# Fitting a minibinder to a bacterial cytoplasmic protein

A tryptophan, its broad indole ring carried on a strand, is the landmark of this site, which also includes leucines, prolines and a loop with serines and acidic residues. The target is a bacterial cytoplasmic protein, and its partner is a 65-residue minibinder. Every structure and change in binding described here is computed, not measured.

Target sequence: MSQHWFEVKSNEGIVEVMLGWDTPLQWYHMCIDFSIHSSEDPLYTNLAEPDPYSVTLEYLQSVLERFEITDIEIKPGTTGLYEELLKDKQLNR

Starting binder: QHKSIYLLEKISDKIGILFDTNGNKLQEVDLEKKTDKIYNAYIELDGEKRIGKAYKVPGRWVVRA

Modelled complex:
């Protein structure tokens, strides 16, 4: 299971973003909240999606845009996060 | 410390069994229904009480705690 953690600015203030490939569950995971480790009701979790298996990297980028997060981007050839997430799935890590 | 992912076997609206993602049974947990697809799970990890969130996804219950 891969985990990429960031502290970033958003339209909710400073938030933490954690995302990666969930190896046991075989989907991309993402959580956004003020504090990931103390969060009971995160601002966003992929687990609340109707079908977490259908979530793409492009969809996760749209979630970042919804929160006006720009310090990281899930886009080819930008911050490198897109390529790392593709590798995580490809290598199943 | 970041939250982890667990699996849940829901016995009733009030009781479930928590598993790790390898399928090992960890503990029996009390549940509190919030919606048809979201429960609170009252968990004890490393001597610390936590409230985990259980989400119904296709084919299983998944807990973030």
């Amino acid at each position: 299971m891969s985990q990429h953690w960031f502290e970033v600015k958003s339209n909710e203030g400073i938030v933490e973003v954690m995302l990666g490939w969930d190896t046991p569950l075989q989907w991309y995971h993402m959580c956004i909240d003020f504090s990931i480790h103390s969060s009971e009701d995160p601002l966003y979790t992929n687990l609340a999606e109707p079908d977490p298996y259908s979530v793409t990297l492009e969809y996760l980028q749209s979630v970042l845009e919804r929160f006006e997060i720009t310090d990281i981007e899930i886009k080819p050839g930008t911050t490198g996060l897109y390529e790392e997430l593709l590798k995580d799935k490809q290598l199943n890590r | 410390q970041h939250k982890s992912i667990y699996l849940l076997e829901k016995i009733s609206d009030k009781i479930g069994i928590l598993f790790d993602t390898n399928g090992n049974k960890l503990q029996e947990v009390d549940l509190e229904k919030k919606t048809d697809k979201i429960y609170n799970a009252y968990i004890e990890l490393d001597g610390e009480k936590r409230i985990g969130k259980a989400y119904k996804v296709p084919g299983r219950w998944v807990v973030r705690a």

Each round mutates the working design, meaning the best binder so far.

## Round 1

Q: Binder Lys3, in a loop, hydrogen-bonds to the backbone of target Ser39, while strand residue Val57 rests against target Trp27 and Pro52. Evaluate Lys3Phe with Val57Phe: better binder, worse binder, or equivalent?

A: A far worse binder, by prediction. No reliable bound arrangement emerges, so contacts cannot explain the loss. A ring may be too bulky at position 57.

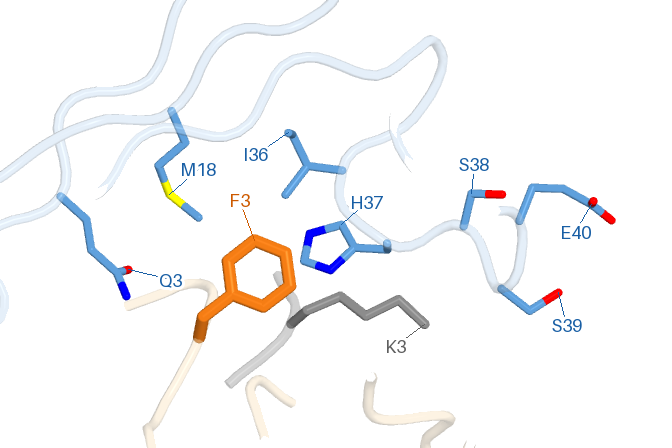
Lys3Phe near target Met18, Ile36 and Ser39, with the old side chain gray, the new one orange and target residues blue. Dashes in these pictures mark polar contacts in a single prediction; the text goes by what most predictions agree on, which may be fewer bonds.

## Round 2

Q: Binder Lys3 holds target Ser39, and strand residue Ile51 grazes target Glu40. With Lys3Phe and Ile51Glu, would the binder lose grip?

A: No, its predicted grip stays about the same. Phe3 meets target Met18, Cys31 and Ile36, Glu51 brushes target Ser39, and binder Tyr55 leaves target Ala48. The new nonpolar packing may merely offset what is lost.

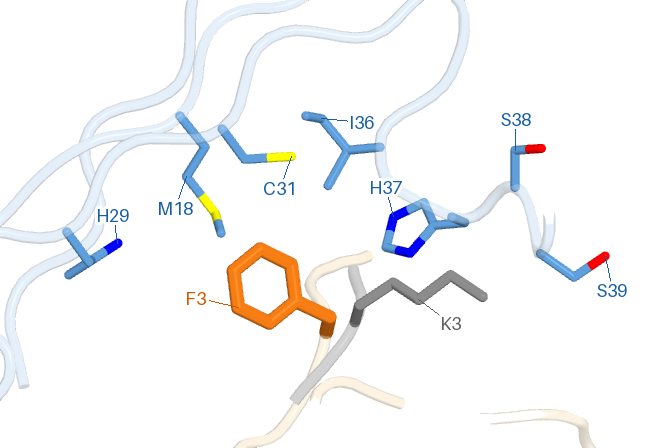
Lys3Phe with target Met18, Cys31 and Ile36.

## Round 3

Q: Binder Thr21, in a loop, lies against target Pro24, and Lys3 against target Ser39. What is the binding outcome of Lys3Phe with Thr21Arg?

A: A predicted reduction. Phe3 finds the same partners as in round 2, and Arg21 still touches target Pro24. Perhaps a long, charged side chain suits that proline less well than compact threonine does.

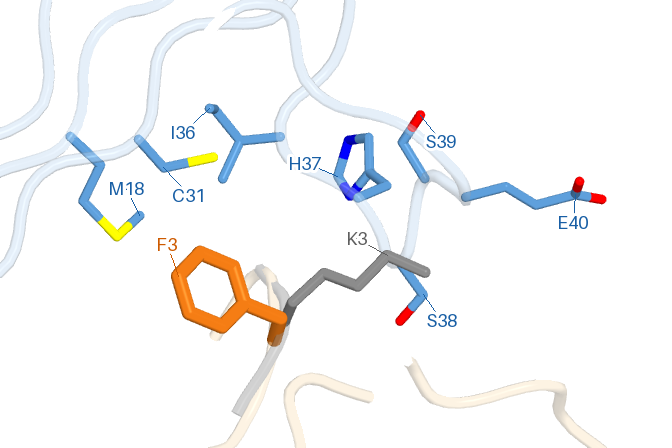
Lys3Phe beside target Met18, Cys31, Ile36 and Ser39.

## Round 4

Q: The binder's terminal Gln1 skims target His37, as Ile51 does target Glu40. Estimate whether Gln1Thr with Ile51Phe improves, impairs, or maintains binding.

A: It likely maintains predicted binding. Thr1 hydrogen-bonds through its backbone to target His37 and Phe51 leans on target Ser39, but binder Lys53 stops packing against target Glu40. These exchanges may cancel.

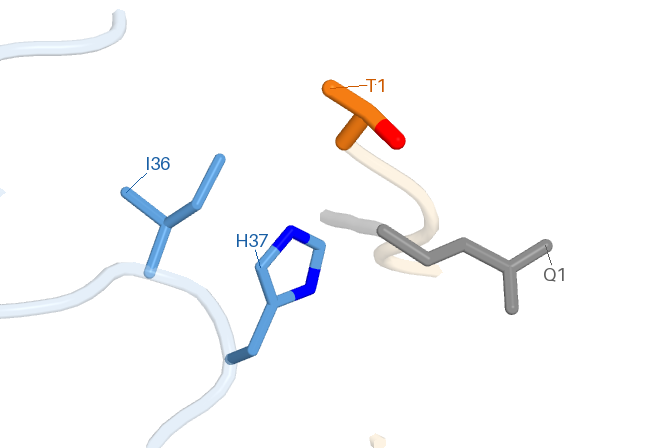
Gln1Thr with target Ile36 and His37.

## Round 5

Q: Binder Lys53, on a strand, touches target Glu40 and forms a salt bridge with Asp41, while binder Lys3 holds target Ser39. Would one anticipate weaker binding from Lys3Asn with Lys53Tyr?

A: Yes, far weaker binding is predicted, and the binder cannot be placed with confidence. Removing both positive charges beside an acidic loop is a plausible cause.

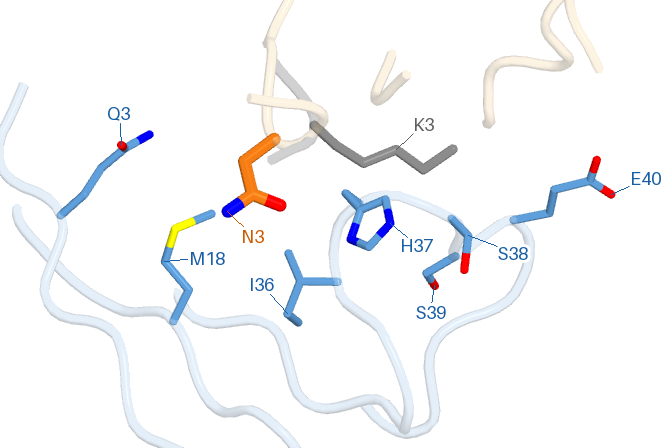
Lys3Asn, laid onto the earlier design's pose, near target Ser38, Ser39 and Glu40.

## Round 6

Q: Binder Lys3 still contacts target Ser39, and Val57 target Trp27 and Pro52. How does Lys3Phe with Val57Ala compare with the working design in affinity?

A: It is predicted to fall short. Phe3 reaches target Met18 and Ile36 and makes a backbone hydrogen bond to Gln3, but Ala57 only grazes target Trp27 and Leu47. Binder Lys53 also loses its salt bridge. Alanine may be too small where phenylalanine seems too large.

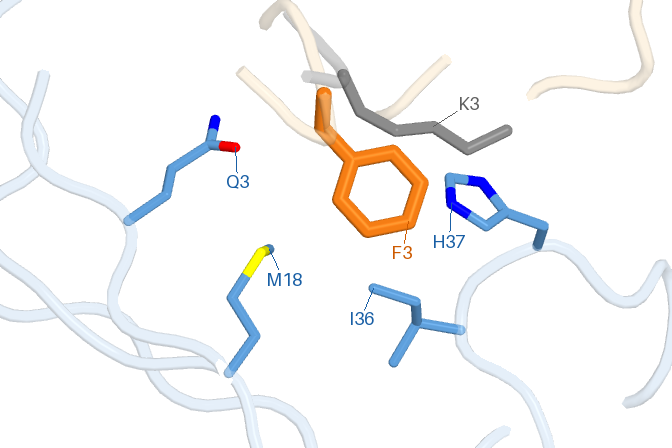
Lys3Phe, with the old binder laid onto the new pose, near target Gln3, Met18 and Ile36.

## Round 7

Q: Binder Ile38, on a strand, has no lasting target contact, whereas Lys3 has target Ser39. Evaluate Lys3Phe with Ile38Leu: better, worse, or equivalent?

A: Better, by prediction, and both mutations enter the working design. Phe3 lies against target Met18 and Ile36, the backbones of binder His2 and Phe3 hydrogen-bond to target Gln3, and binder Ile5 gains target Met1. Leu38 just brushes target Asp41.

Round 6 shows much the same arrangement, so it may pay off here because Val57 and the salt bridge survive. Neither mutation can be credited alone.

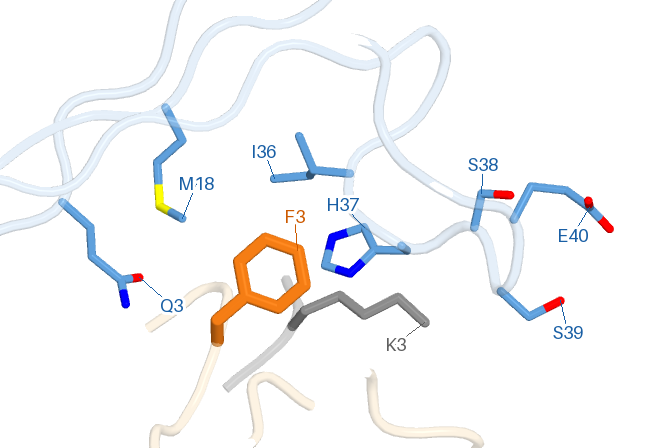
Lys3Phe among target Gln3, Met18, Ile36 and Ser39.

## Round 8

Q: On the binder's last strand, Val62 sits against target Leu25 and Leu47, and Arg64 against target Cys31. Would Val62Glu with Arg64His loosen the grip?

A: Yes, the predicted grip loosens greatly, leaving no trustworthy pose. A carboxylate between leucines would give up water without gaining a polar partner, which makes Glu62 the likelier suspect.

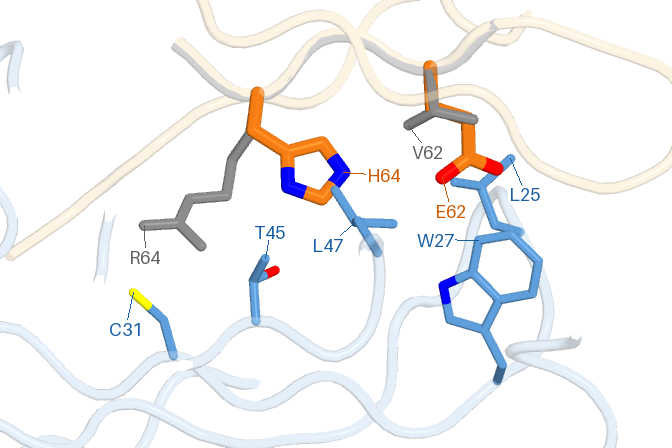
Val62Glu and Arg64His, laid onto the earlier design's pose, near target Leu25, Cys31 and Leu47.

## Round 9

Q: Binder His2 touches target Trp5, Met18 and Ile36 and bonds to Gln3, while binder Thr21 meets target Pro24. What is the outcome of His2Arg with Thr21Arg?

A: A large reduction in predicted binding. Arg2 keeps target Trp5 but trades the other partners for His37, and Arg21 touches target Met1 and Pro24. Binder Phe3 loses its backbone bond, and Ile5 leaves target Met1 and Leu25. The binder's opening segment appears to be dislodged.

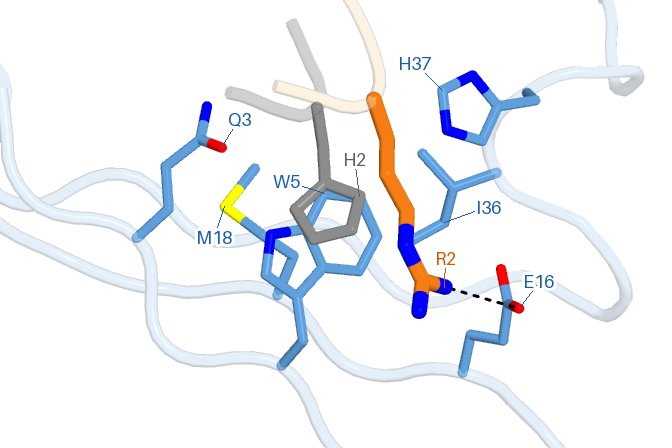
His2Arg with target Gln3, Trp5, Met18 and His37.

## Round 10

Q: Binder Arg60 lightly touches target Leu25, and Arg64, on the same strand, meets target Cys31. Do you estimate that Arg60Gln with Arg64Leu improves, impairs, or maintains binding?

A: It likely improves predicted binding, and both mutations carry forward. Gln60 still only skims target Leu25, whereas Leu64 settles against target Phe34 and Leu47. Binder Phe3 adds target Trp5 and Phe34, and binder Lys34 bonds to the backbone of target Ser39. Leucine plausibly suits this oily patch better than arginine, though Gln60 may contribute.

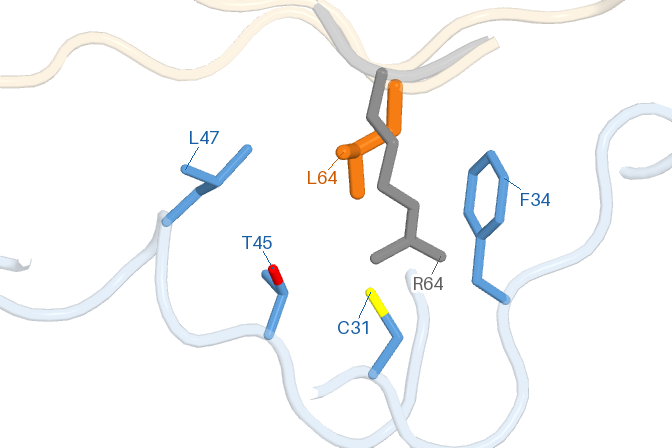
Arg64Leu with target Cys31, Phe34, Thr45 and Leu47.

## Round 11

Q: Binder Gln1 grazes target Trp5, and Ile5, on the first strand, contacts target Met1 and Leu25. Would one anticipate Gln1Lys with Ile5Trp to bind less well?

A: Yes, weaker binding is expected. Yet Lys1 forms a salt bridge with target Glu16, and the new tryptophan adds target Asp22, Trp27, His29 and Leu47. Its bulk may displace neighbours, since binder Val57 and Leu64 lose target Leu47, and Val62 loses target Leu25.

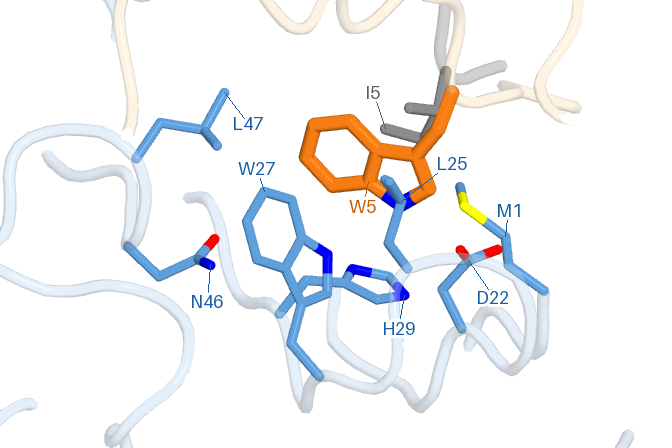
Ile5Trp among target Asp22, Leu25, Trp27, His29 and Leu47.

## Round 12

Q: Binder strand residues Tyr42 and Ala65 make only glancing contact, the former with target Ser39, the latter with target Phe34 and Ile36. How does Tyr42Phe with Ala65Ile compare with the working design?

A: Its predicted affinity falls far short. Phe42 has no persistent partner, and Ile65 remains peripheral. Binder Phe3 loses target Trp5, and Lys53 loses its bond to the backbone of target Glu40. These modest changes do not explain so large a drop.

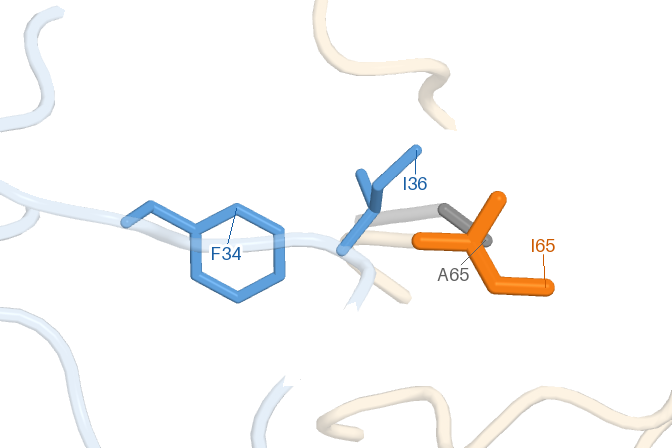
Ala65Ile beside target Phe34 and Ile36.

## Round 13

Q: Binder Phe3 contacts target Trp5, Met18, Cys31 and Phe34, while Ala65 skims target Phe34 and Ile36. Evaluate Phe3Leu with Ala65Met: better, worse, or equivalent?

A: About equivalent in predicted binding, so neither is kept. Leu3 loses target Met18 but preserves the other contacts, including the backbone bond to target Gln3. Met65 hardly engages. Position 3 may need nonpolar bulk more than a ring.

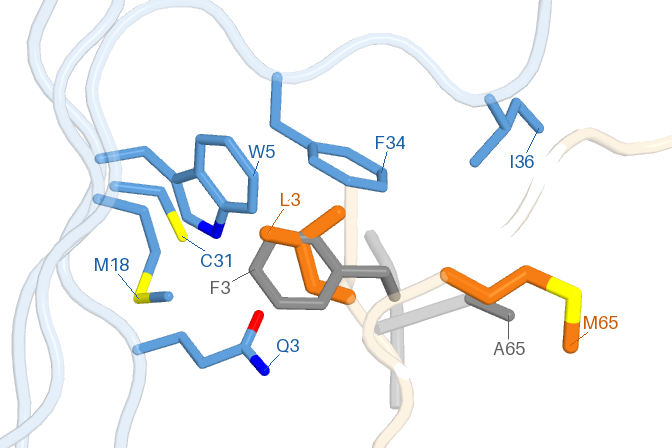
Phe3Leu and Ala65Met with target Trp5, Met18, Cys31, Phe34 and Ile36.

## Round 14

Q: Binder Ile5 rests on target Met1 and Leu25, and strand residue Lys49 brushes target His37. Would Ile5Leu with Lys49Tyr lose grip?

A: No, the modelled grip is about the same, and the working design stands. Leu5 meets target Asp22, Leu25, Trp27 and Leu47, while Tyr49 grazes target Ile36 and His37. Binder Val57 and Leu64 both lose target Leu47, perhaps offsetting the gains.

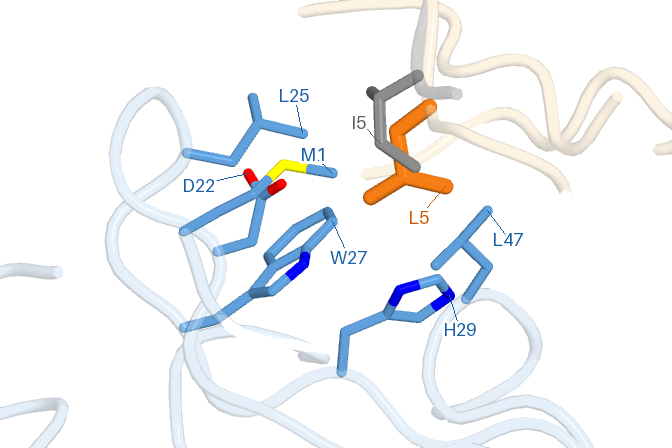
Ile5Leu with target Asp22, Leu25, Trp27 and Leu47.

## Round 15

Q: Binder Ile5 touches target Met1 and Leu25, and Leu64 touches target Phe34 and Leu47. What is the binding outcome of Ile5Phe with Leu64Met?

A: A predicted improvement, and both join the working design. Phe5 spans target Met1, Asp22, Leu25, Trp27, His29 and Leu47. Met64 keeps leucine's partners and adds target Thr45. Binder Val57 shifts from target Trp27 and Leu47 to Tyr53, which also hydrogen-bonds with binder Gln60.

Phenylalanine reaches the same residues as tryptophan with less bulk, and flexible methionine may accommodate it. The credit belongs to the pair.

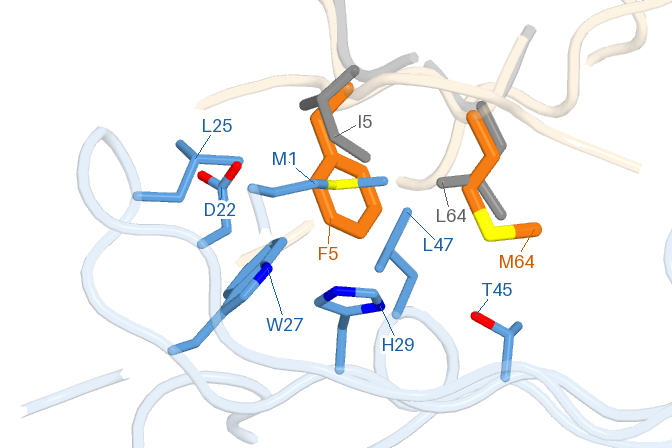
Ile5Phe and Leu64Met among target Leu25, Trp27, His29, Thr45 and Leu47.

## Round 16

Q: Binder Phe5 occupies the patch around target Trp27, and Met64 contacts target Phe34, Thr45 and Leu47. Estimate whether Phe5Tyr with Met64Phe improves, impairs, or maintains binding.

A: It likely impairs predicted binding. Tyr5 keeps the ring's contacts and hydrogen-bonds to target His29. Phe64, however, exchanges target Thr45 and Leu47 for Met18, while binder Phe3 loses target Met1, Met18 and Cys31. The rings at 3 and 64 may compete for space.

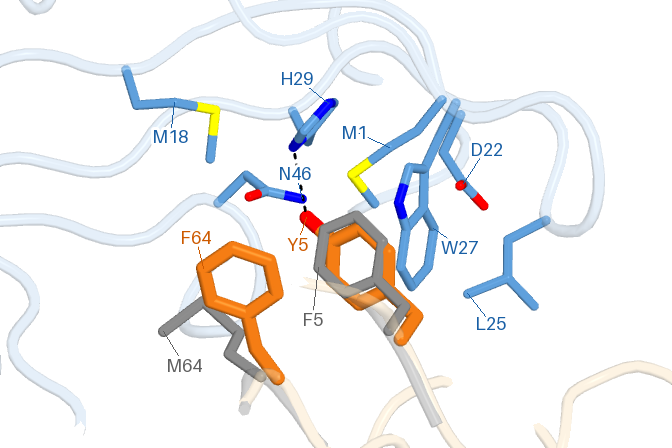
Phe5Tyr and Met64Phe with target Met18, Trp27 and His29.

## Round 17

Q: Binder Asn40, on a strand, hydrogen-bonds to the backbone of target Ser39, and Met64 lies against target Phe34, Thr45 and Leu47. Would one anticipate weaker binding from Asn40Tyr with Met64Phe?

A: Yes, much weaker binding is predicted. Tyr40 keeps that bond and adds one to target Asp41, but Phe64 abandons methionine's partners for target Met18 and Cys31. Binder Phe3 again loses target Met1 and Cys31. The repetition points toward Phe64, although it is never tested alone.

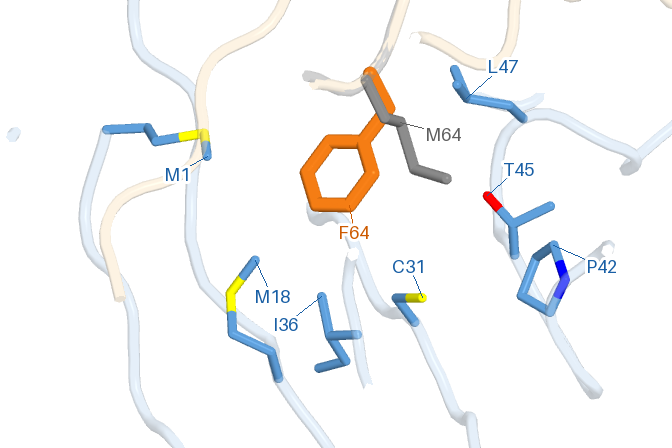
Met64Phe near target Met18, Cys31, Thr45 and Leu47.

## The resulting design

The best design overall comes from round 15 and is predicted to bind far better than the start, with a confidently modelled interface. It carries Lys3Phe, Ile5Phe, Ile38Leu, Arg60Gln and Arg64Met.

Final binder: QHFSFYLLEKISDKIGILFDTNGNKLQEVDLEKKTDKLYNAYIELDGEKRIGKAYKVPGQWVVMA

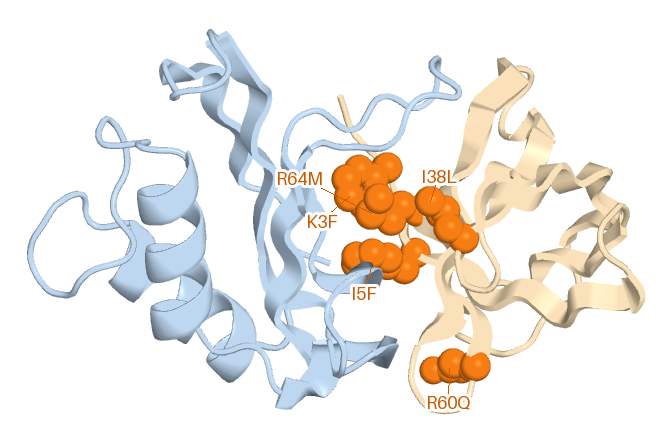
The whole final complex, with the target pale blue, the binder pale orange and side chains that differ from the start as orange spheres.

## What this target wants

The predictions favor nonpolar side chains sized to fit together. Binder position 3 takes phenylalanine, or apparently leucine, against target Cys31 and Phe34. Phenylalanine at position 5 covers the patch around target Trp27, alongside methionine at 64 against target Phe34, Thr45 and Leu47. Binder Tyr55, Val57 and Val62 complete this surface.

The target's loop from Ser38 to Asp41 is met by hydrogen-bond donors and positive charge, supplied by binder Lys34, Asn40 and Lys53.

Because the mutations come in pairs, the warnings are inferences. The predictions disfavor arginine at binder positions 2 and 21, tryptophan at 5, loss of Lys53, a much larger or smaller residue at 57, negative charge at 62 and phenylalanine at 64, as well as Tyr42Phe combined with Ala65Ile. They favor side chains that fill their own patch while leaving room for their neighbours.